# Side-chain changes in a minibinder against a Streptomyces dirigent protein

A site built largely from β-strands poses two chemical problems at once: its backbone groups need hydrogen-bond partners, and the side chains between them need a complementary surface. On this target, a dirigent protein from Streptomyces, those side chains were a mixture of aromatic, aliphatic and polar groups, with an acidic loop nearby. The starting 91-residue minibinder met the site with a strand, loops and three helices. All structures and binding effects described here were computed, and none was measured.

Target sequence: MEANVQTGEELDLGAPGRSIGDQFVFRGSLSPADEPDRVIGRFSEFCVISDLERNAGPCMLTAVLEGGQIAVQGEQDGIPTPTSATNAITGGTGKFRKAQGEMTLEVLSAATWVITFQLADR

Starting binder sequence: GLLAFFAGFDSATEDDNGNTTIQIVALPGGSPDAISNDDRIKILKILIASIKRQMKAAKDKDSPYYKKLEKRYKRLSKSLAARERLSALLN

Backbone model:
């Protein structure tokens, strides 16, 4: 059992420079995939490493777009290097108040990710 | 229930069952100026493959949804060809 502390690092678990409980924070801009040069919003993501072998753990992503937010949760691996993941849309605000479905993330490079939201009305 | 389409947002489509697909490029810590031509080509290929799957799966090929997919496919294919010519010139 390596994960134990909300306020600290997992000091004696894993190789130097990486431990259970390590946190990775991402932020950036969002553009329509058809028009990558037109910024329409922003995102933030927070991940906690719970599996050192896979560099994996739960992530929370929030997309802030015109008209509201979309909230996403699920496991991603290979953090922070390129990976692909499908995570659950857990909710939204404003125009996305009834959002449910899945987010698929495809990492093309450290600077460029492709996100697909598959939304259905409830 | 209804989901509103984003104005001027071809990357958001609603199929005949009310399901919406929204495709986004996320740029961690950067700006669109940092997107390489190679990454732009990869984005276009992902979108085109996605559109082809949606067109194949569509039940009503005369619907406004299907026609929007066709228009988007044509536009993105033209953009991809232009990007691939640019890539060839830079070699």
């Amino acid at each position: 059992m390596e994960a134990n502390v909300q306020t600290g690092e997992e000091l004696d678990l894993g190789a130097p420079g990486r431990s259970i409980g390590d946190q990775f924070v991402f932020r950036g801009s969002l553009s329509p995939a058809d028009e990558p040069d037109r910024v329409i919003g922003r995102f933030s993501e927070f991940c906690v490493i719970s599996d050192l072998e896979r560099n994996a753990g739960p992530c929370m992503l929030t997309a802030v777009l015109e008209g509201g937010q979309i909230a996403v949760q699920g496991e991603q691996d290979g953090i922070p290097t390129p990976t692909s993941a499908t995570n659950a849309i857990t909710g939204g605000t404003g125009k996305f108040r009834k959002a449910q479905g899945e987010m698929t993330l495809e990492v093309l490079s450290a600077a460029t990710w492709v996100i697909t939201f598959q939304l259905a009305d409830r | 229930g209804l989901l509103a389409f984003f104005a001027g947002f071809d990357s958001a489509t609603e199929d005949d069952n009310g399901n919406t697909t929204i495709q986004i490029v996320a740029l961690p810590g950067g700006s669109p100026d940092a997107i390489s031509n190679d990454d732009r080509i990869k984005i276009l290929k992902i979108l085109i493959a996605s559109i082809k799957r949606q067109m194949k799966a569509a039940k009503d090929k005369d619907s406004p949804y299907y026609k929007k997919l066709e228009k988007r496919y044509k536009r993105l294919s033209k953009s991809l060809a232009a990007r691939e010519r640019l890539s060839a010139l830079l070699n």

Each round modified the best design so far. Residues belong to the binder unless assigned to the target.

## Round 1: L27→V and G29→L

L27 and G29 formed backbone hydrogen bonds with target S29 and R27, respectively, and L27 also touched target T112. The variant's predicted interaction lost strength against the starting design. Both backbone bonds survived and L29 lay against target R27, but V27 no longer reached target T112. Farther away, S11 lost its hydrogen bonds to target A33 and D34, which may have contributed.

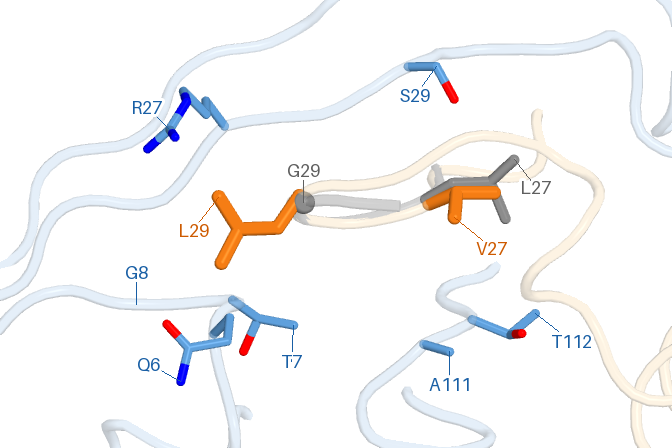
L27→V and G29→L near target R27, S29 and T112, with old side chains in gray, new ones in orange and target residues in blue. In every panel, a dashed line is a polar contact in that particular model; the text follows the consensus of the predictions, so the two can differ.

## Round 2: F9→W and L47→E

F9, in a loop, rested on target P32 and I40, and L47, in the second helix, on target A33 and D34. Predicted binding after these changes was weaker. W9 kept the same partners. E47 gained a hydrogen bond to the backbone of target D34 but brought two carboxylates close together, a plausible source of repulsion.

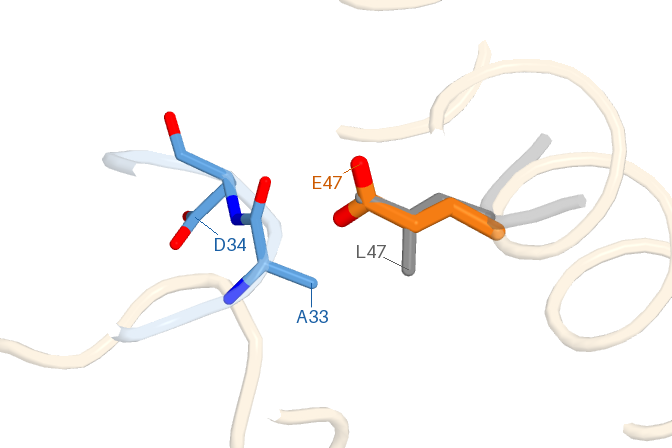
L47→E beside target A33 and D34.

## Round 3: S11→T, P32→R and R40→Y

S11 hydrogen-bonded to target A33 and D34, binder P32 lay against target P36, D37 and V39, and R40 formed a salt bridge with target D37. Taken together, the changes appeared to strongly disfavor binding in the model. T11 lost the hydrogen bonds, R32 found no stable partner, and Y40 replaced the salt bridge with a hydrogen bond. The hold on the target's acidic loop probably loosened at several points.

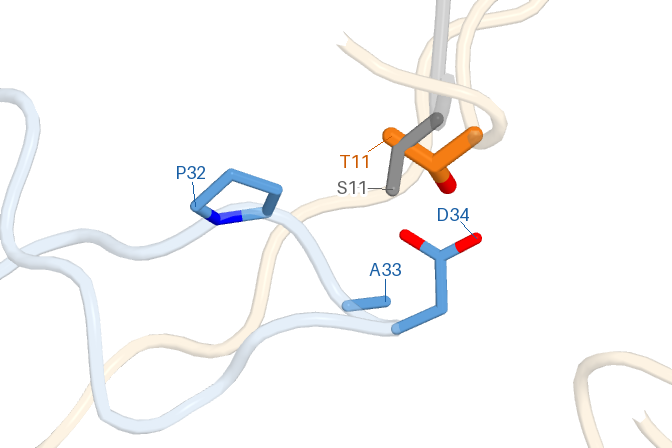
S11→T beside target P32, A33 and D34.

## Round 4: F9→V, I22→R and A26→R

F9 touched target P32 and I40. On the binder's second strand, I22 met target F117, and A26 sat against target F43, W113 and I115. The binder bearing these changes was predicted to engage the target far less tightly. It could not be placed reliably, so its contacts were unknown, although two charged arginines would be expected to suit such nonpolar surroundings poorly.

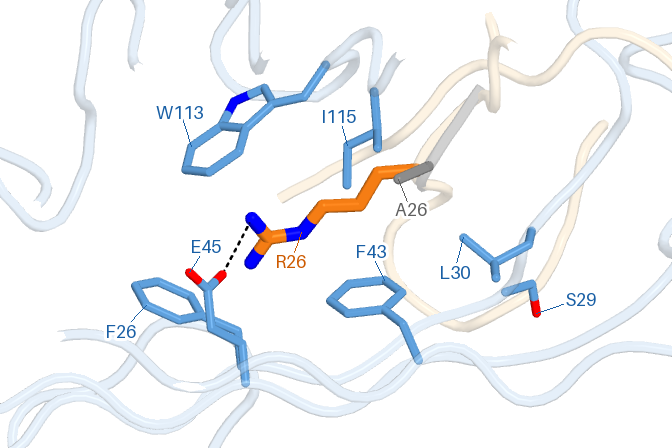
A26→R with target F43, W113 and I115.

## Round 5: S11→D, P28→R and I43→M

S11 hydrogen-bonded to target D34, P28 ended the strand against target F43, A111 and W113, and I43 touched target A33 and T112. This combination hurt predicted binding severely. D11 put a negative charge near target D34, R28 gained other contacts but left target F43, and M43 shifted to target P36, L108 and V114. Repulsion and a poorer fit against the aromatic rings were both possible causes.

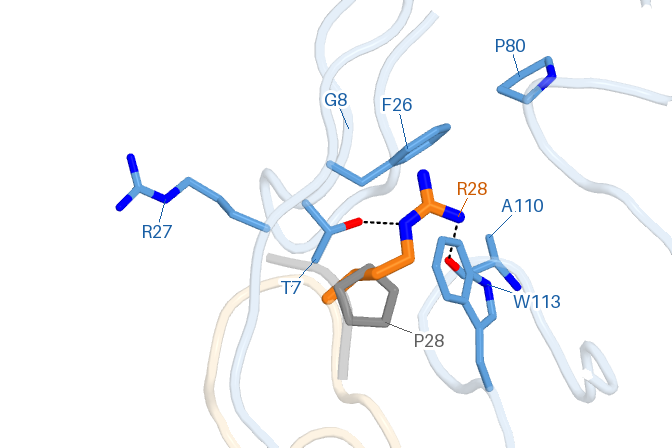
P28→R near target F26, A110 and W113.

## Round 6: L3→F and P28→S

L3, in the first helix, touched target L119, while P28 met target F43, A111 and W113. Swapping in these residues left a weaker predicted binder. F3 made no lasting contact, S28 did not reach target F43, and S11 lost its hydrogen bonds. Reduced nonpolar packing at either changed position could have been responsible.

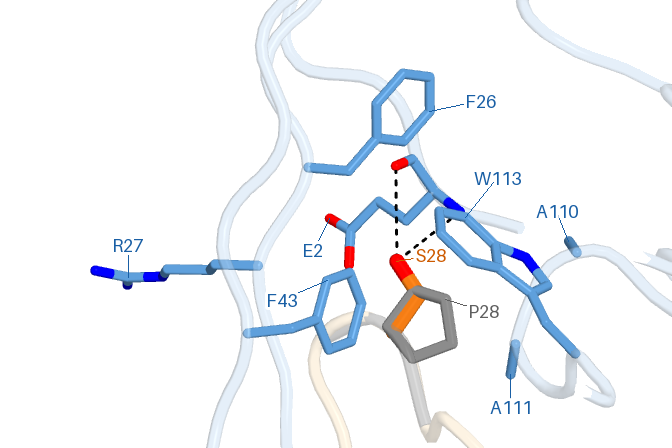
P28→S near target F43, A111 and W113.

## Round 7: L27→T and D39→L

L27 touched target T112, and D39, in the second helix, hydrogen-bonded to target S109 and T112. The modelled interaction kept roughly the strength of the best design so far, and the changes were not retained. T27 preserved the backbone bond to target S29, while L39 exchanged its hydrogen bonds for contact with target L108. Either the lost contacts mattered little or the gains offset them.

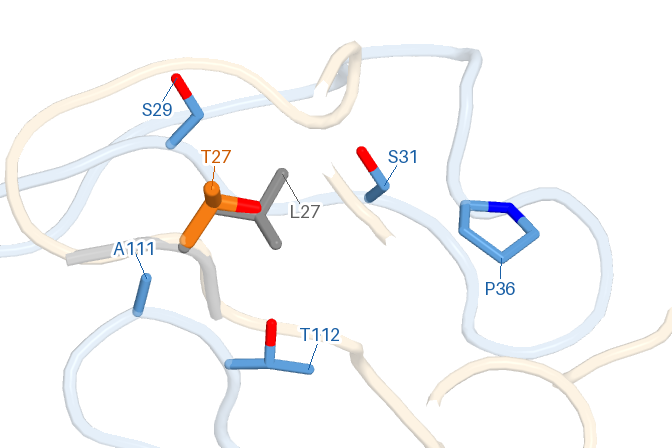
L27→T near target S29 and T112.

## Round 8: I46→T, L47→E and R75→A

I46 spanned target E106, L108 and V114, L47 touched target A33 and D34, and R75, in the third helix, formed a salt bridge with target D34. Computed binding afterward was much weaker. T46 kept only target V114, E47 kept only target A33, and A75 had no consistent partner. Adding an acid while removing a base near the acidic loop probably compounded the loss of packing.

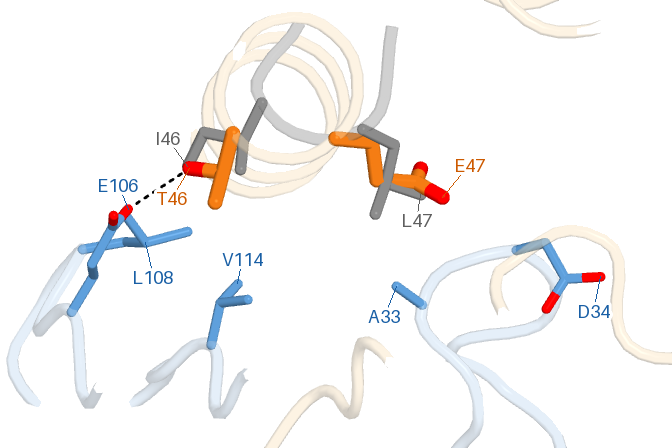
I46→T and L47→E with target A33, D34, L108 and V114.

## Round 9: T21→S, I24→V and R75→Y

T21 hydrogen-bonded to target Q118, I24 fitted among target L30, S31 and F117, and R75 paired with target D34. As a set, the changes appeared highly unfavorable to predicted binding. S21 lost the hydrogen bond and Y75 the salt bridge. The shorter V24 touched target S31 and I115 but missed target L30 and F117, suggesting an underfilled hydrophobic space.

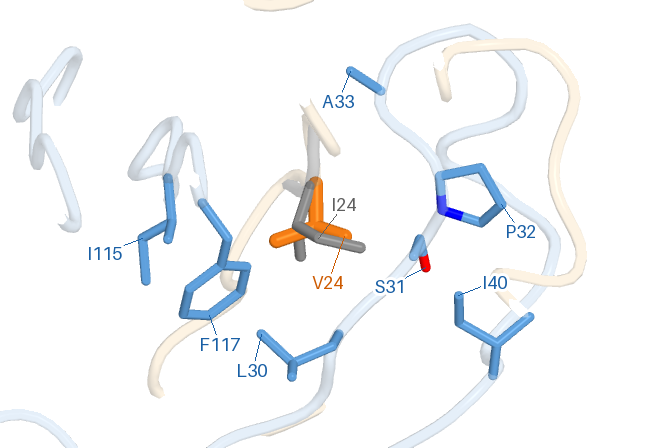
I24→V among target L30, S31, I115 and F117.

## Round 10: L2→K, I43→L and L47→W

L2 only grazed target D121, I43 touched target A33 and T112, and L47 met target A33 and D34. The resulting binder engaged the target far less tightly in the model. K2 contacted target D121 without forming a salt bridge, L43 moved toward target L108, and W47 hydrogen-bonded to the backbone of target A33. The bulky indole may have disturbed that loop, since S11 lost its hydrogen bonds there.

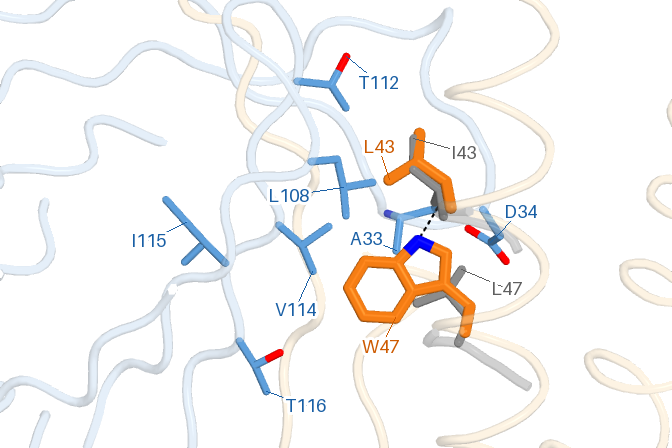
I43→L and L47→W near target A33, D34, L108 and T112.

## Round 11: I24→L, L27→Y and P28→I

Along the strand, I24 met target L30, S31 and F117, L27 met target T112, and P28 met target F43, A111 and W113. As for predicted binding, these changes hurt it greatly. L24 and I28 kept the original partners and Y27 touched target A111, so the local contacts did not explain so large a loss, although S11 again gave up its hydrogen bonds.

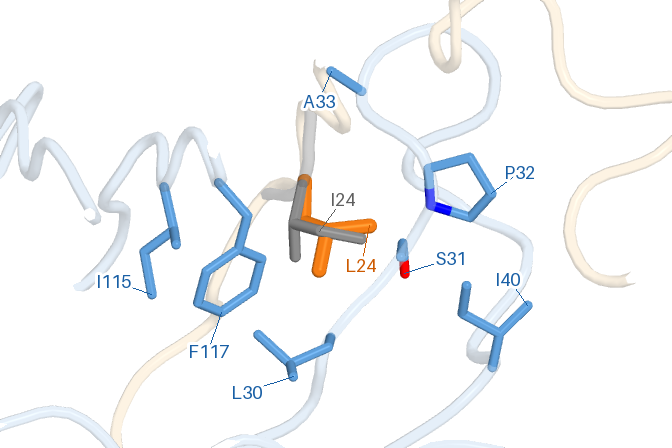
I24→L among target L30, S31 and F117.

## Round 12: L2→F and P28→I

L2 had only marginal contact with target D121, whereas P28 sat against target F43, A111 and W113. The substitutions were predicted to leave a weaker binder. F2 spread over target F96, A99, L119, A120 and D121, but I28 lost target F43 and S11 lost its hydrogen bonds. The cost of replacing proline may have outweighed any benefit from the new ring.

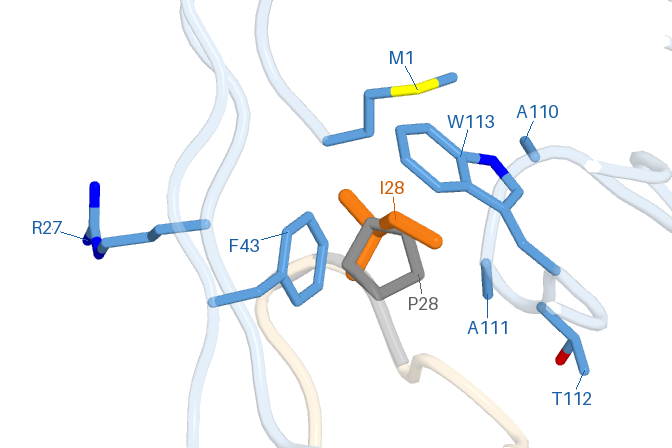
P28→I near target F43, A111, T112 and W113.

## Round 13: P32→R, I35→A and R72→H

Binder P32 lay on target P36, D37 and V39, I35 brushed target P36 and T112, and R72 formed a salt bridge with target D34. The computed interaction lost much of its strength against the best design so far. Neither R32 nor H72 held a stable contact, and A35 remained peripheral. As in round 3, losing the proline's fit against the target loop was a likely contributor.

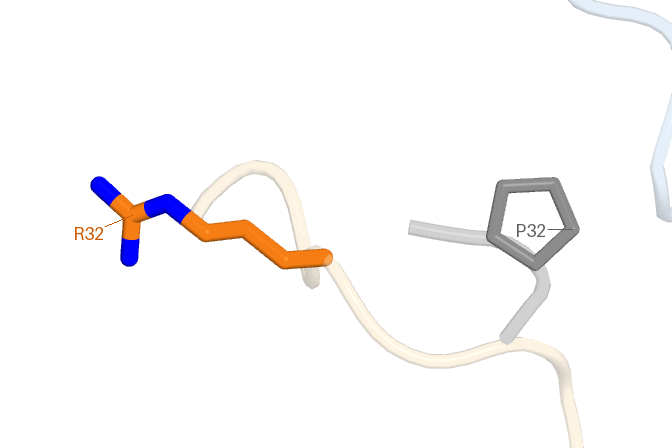
P32→R with the old binder laid onto the new pose and no target residue close enough to be drawn.

## Round 14: G18→E, T21→D and L27→Y

G18 scarcely reached target L119, T21 hydrogen-bonded to target Q118, and L27 touched target T112. Predicted binding after these strand changes was far weaker. E18 found no partner, D21 traded its hydrogen bond for contact with target T116, and Y27 bonded to the backbone of target P36. Aspartate's poor strand propensity may have mattered, but no single cause was isolated.

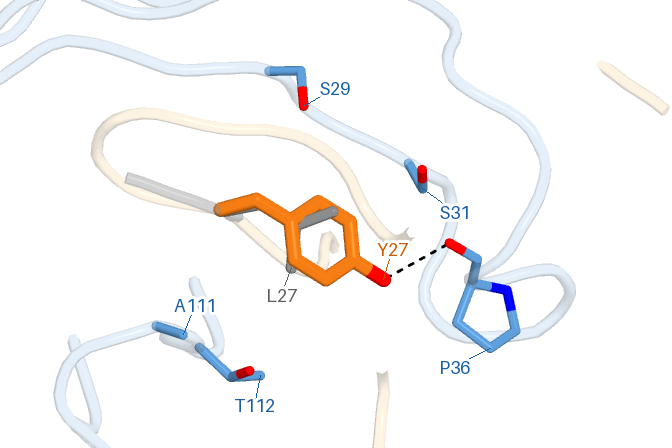
L27→Y near target S29, P36 and T112.

## Round 15: I22→Y, I24→A and D39→E

I22 and I24 both touched target F117, I24 also met target L30 and S31, and D39 hydrogen-bonded to target S109 and T112. Taken together, the changes appeared to disfavor modelled binding. Y22 kept its contacts and E39 its hydrogen bonds, whereas A24 retained only the backbone bond to target I115. A hydrophobic gap at position 24 was the simplest interpretation.

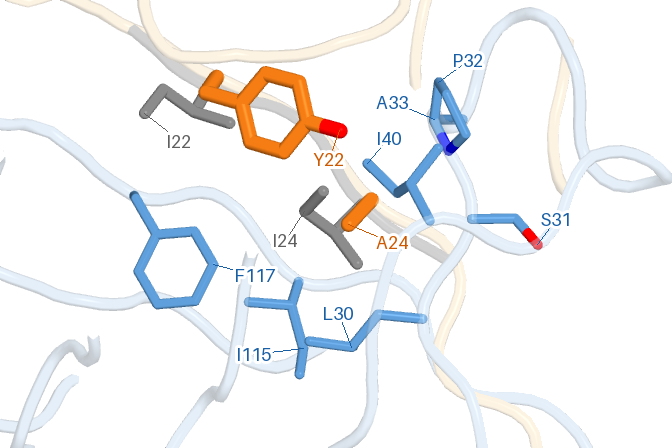
I24→A and I22→Y with target L30, I115 and F117.

## Round 16: T20→Y and L47→A

T20 paired through its backbone with target L119, and L47 rested on target A33 and D34. The binder bearing both changes was expected to engage the target less tightly. Y20 added side-chain contact with target L119, but A47 hardly reached target D34 and S11 lost its hydrogen bonds. Alanine was probably too small to support the target loop as leucine had.

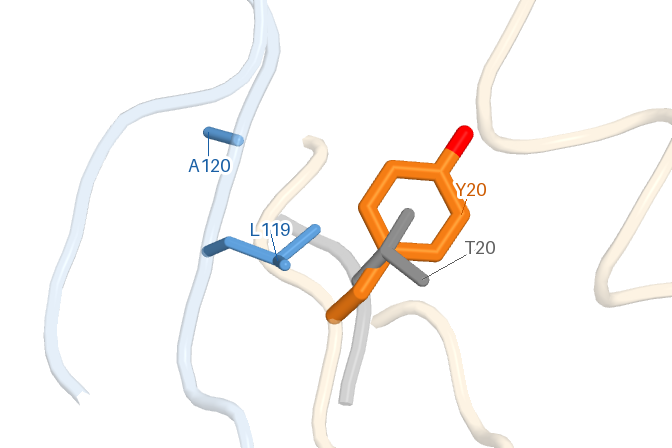
T20→Y beside target L119 and A120.

## Round 17: F9→L, P28→A and G29→L

F9 touched target P32 and I40, P28 met target F43, A111 and W113, and G29 paired with the backbone of target R27. These changes did considerable harm to predicted binding. L9 lost target I40, and A28 made only a backbone bond to target A111. The contact that L29 added with target R27 apparently could not make up for two smaller nonpolar side chains.

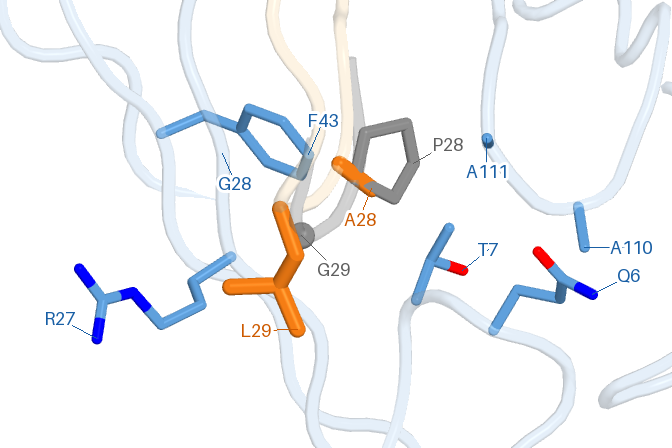
P28→A and G29→L near target R27, F43 and A111.

## Round 18: L2→F, L27→T and I46→V

L2 grazed target D121, L27 touched target T112, and I46 spanned target E106, L108 and V114. Swapping in these residues left a stronger predicted binder, and all three were carried forward. F2 covered target F96, A99, L119, A120 and D121, T27 kept the backbone bond to target S29, and V46 touched only target V114. The ring's added packing seemed the likeliest source of the gain, here with P28 intact, unlike in round 12. L2→F was not tested alone, however.

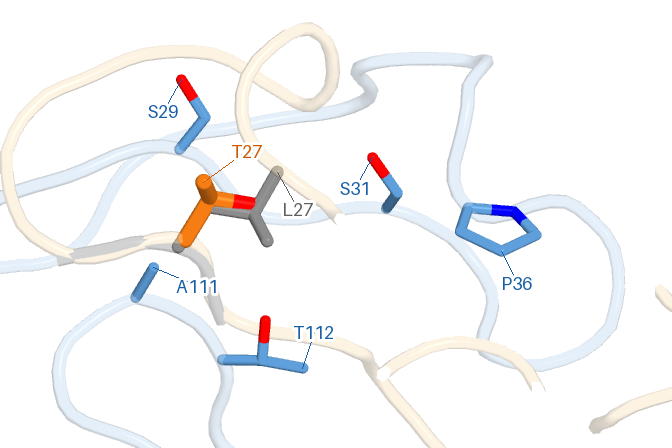
L27→T with target S29, S31 and T112.

## Round 19: I22→L and Q23→V

In the updated design, I22 touched target L119 and Q23 hydrogen-bonded to target T116. The variant's predicted interaction gained strength over the best design so far, and both changes were kept. L22 reached both target F117 and L119, V23 rested on target A33, and their backbone bonds persisted. Better nonpolar packing and valine's preference for strands may have helped. The gain came even though R72 and R75 lost their salt bridges with target D34.

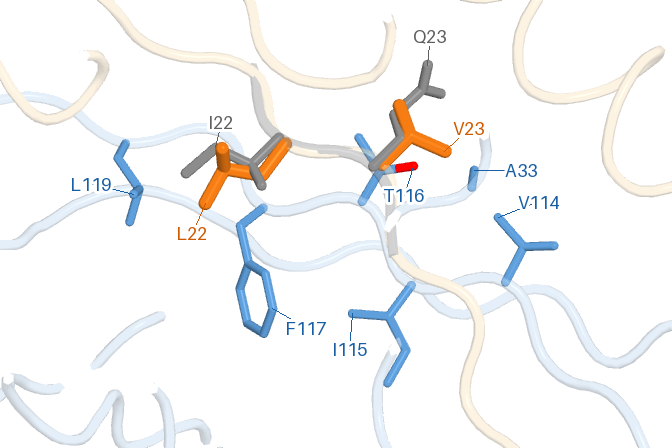
Q23→V and I22→L near target A33, T116, F117 and L119.

## The resulting design and what the predictions favored

The best design overall came from round 19 and carried L2→F, I22→L, Q23→V, L27→T and I46→V. It was predicted to bind better than the starting design, and its interface was modelled with confidence.

Final binder sequence: GFLAFFAGFDSATEDDNGNTTLVIVATPGGSPDAISNDDRIKILKVLIASIKRQMKAAKDKDSPYYKKLEKRYKRLSKSLAARERLSALLN

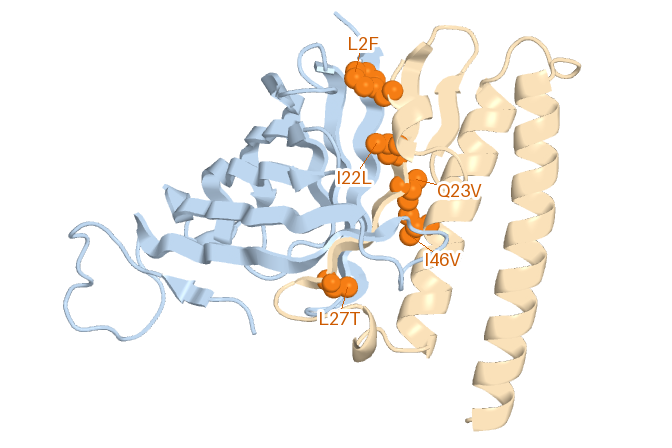
The whole final complex, with the target in pale blue, the binder in pale orange and side chains that differ from the start as orange spheres.

The predictions favored a binder whose residues 20 to 29 paired through the backbone with two target segments, R27 to A33 and W113 to L119. The preferred side chains there were mostly nonpolar and closely sized: leucine at 22, valine at 23, isoleucine at 24, and compact alanine and proline at 26 and 28 against target F43 and W113. Threonine was acceptable at 27.

Around this strand, the favored design placed phenylalanine at 2 against target F96 and L119. It held the target's acidic loop with phenylalanine at 9, serine at 11, proline at 32, arginine at 40, isoleucine at 43 and leucine at 47, while salt bridges from 72 and 75 appeared dispensable.

Because every round combined changes, these single-position preferences remained inferences. Within that limit, the predictions argued against new acids at 11 or 47 near target D34, arginine at 22, 26, 28 or 32, smaller side chains at 9, 24 or 47, a bulky ring at 47, and every tested replacement of P28.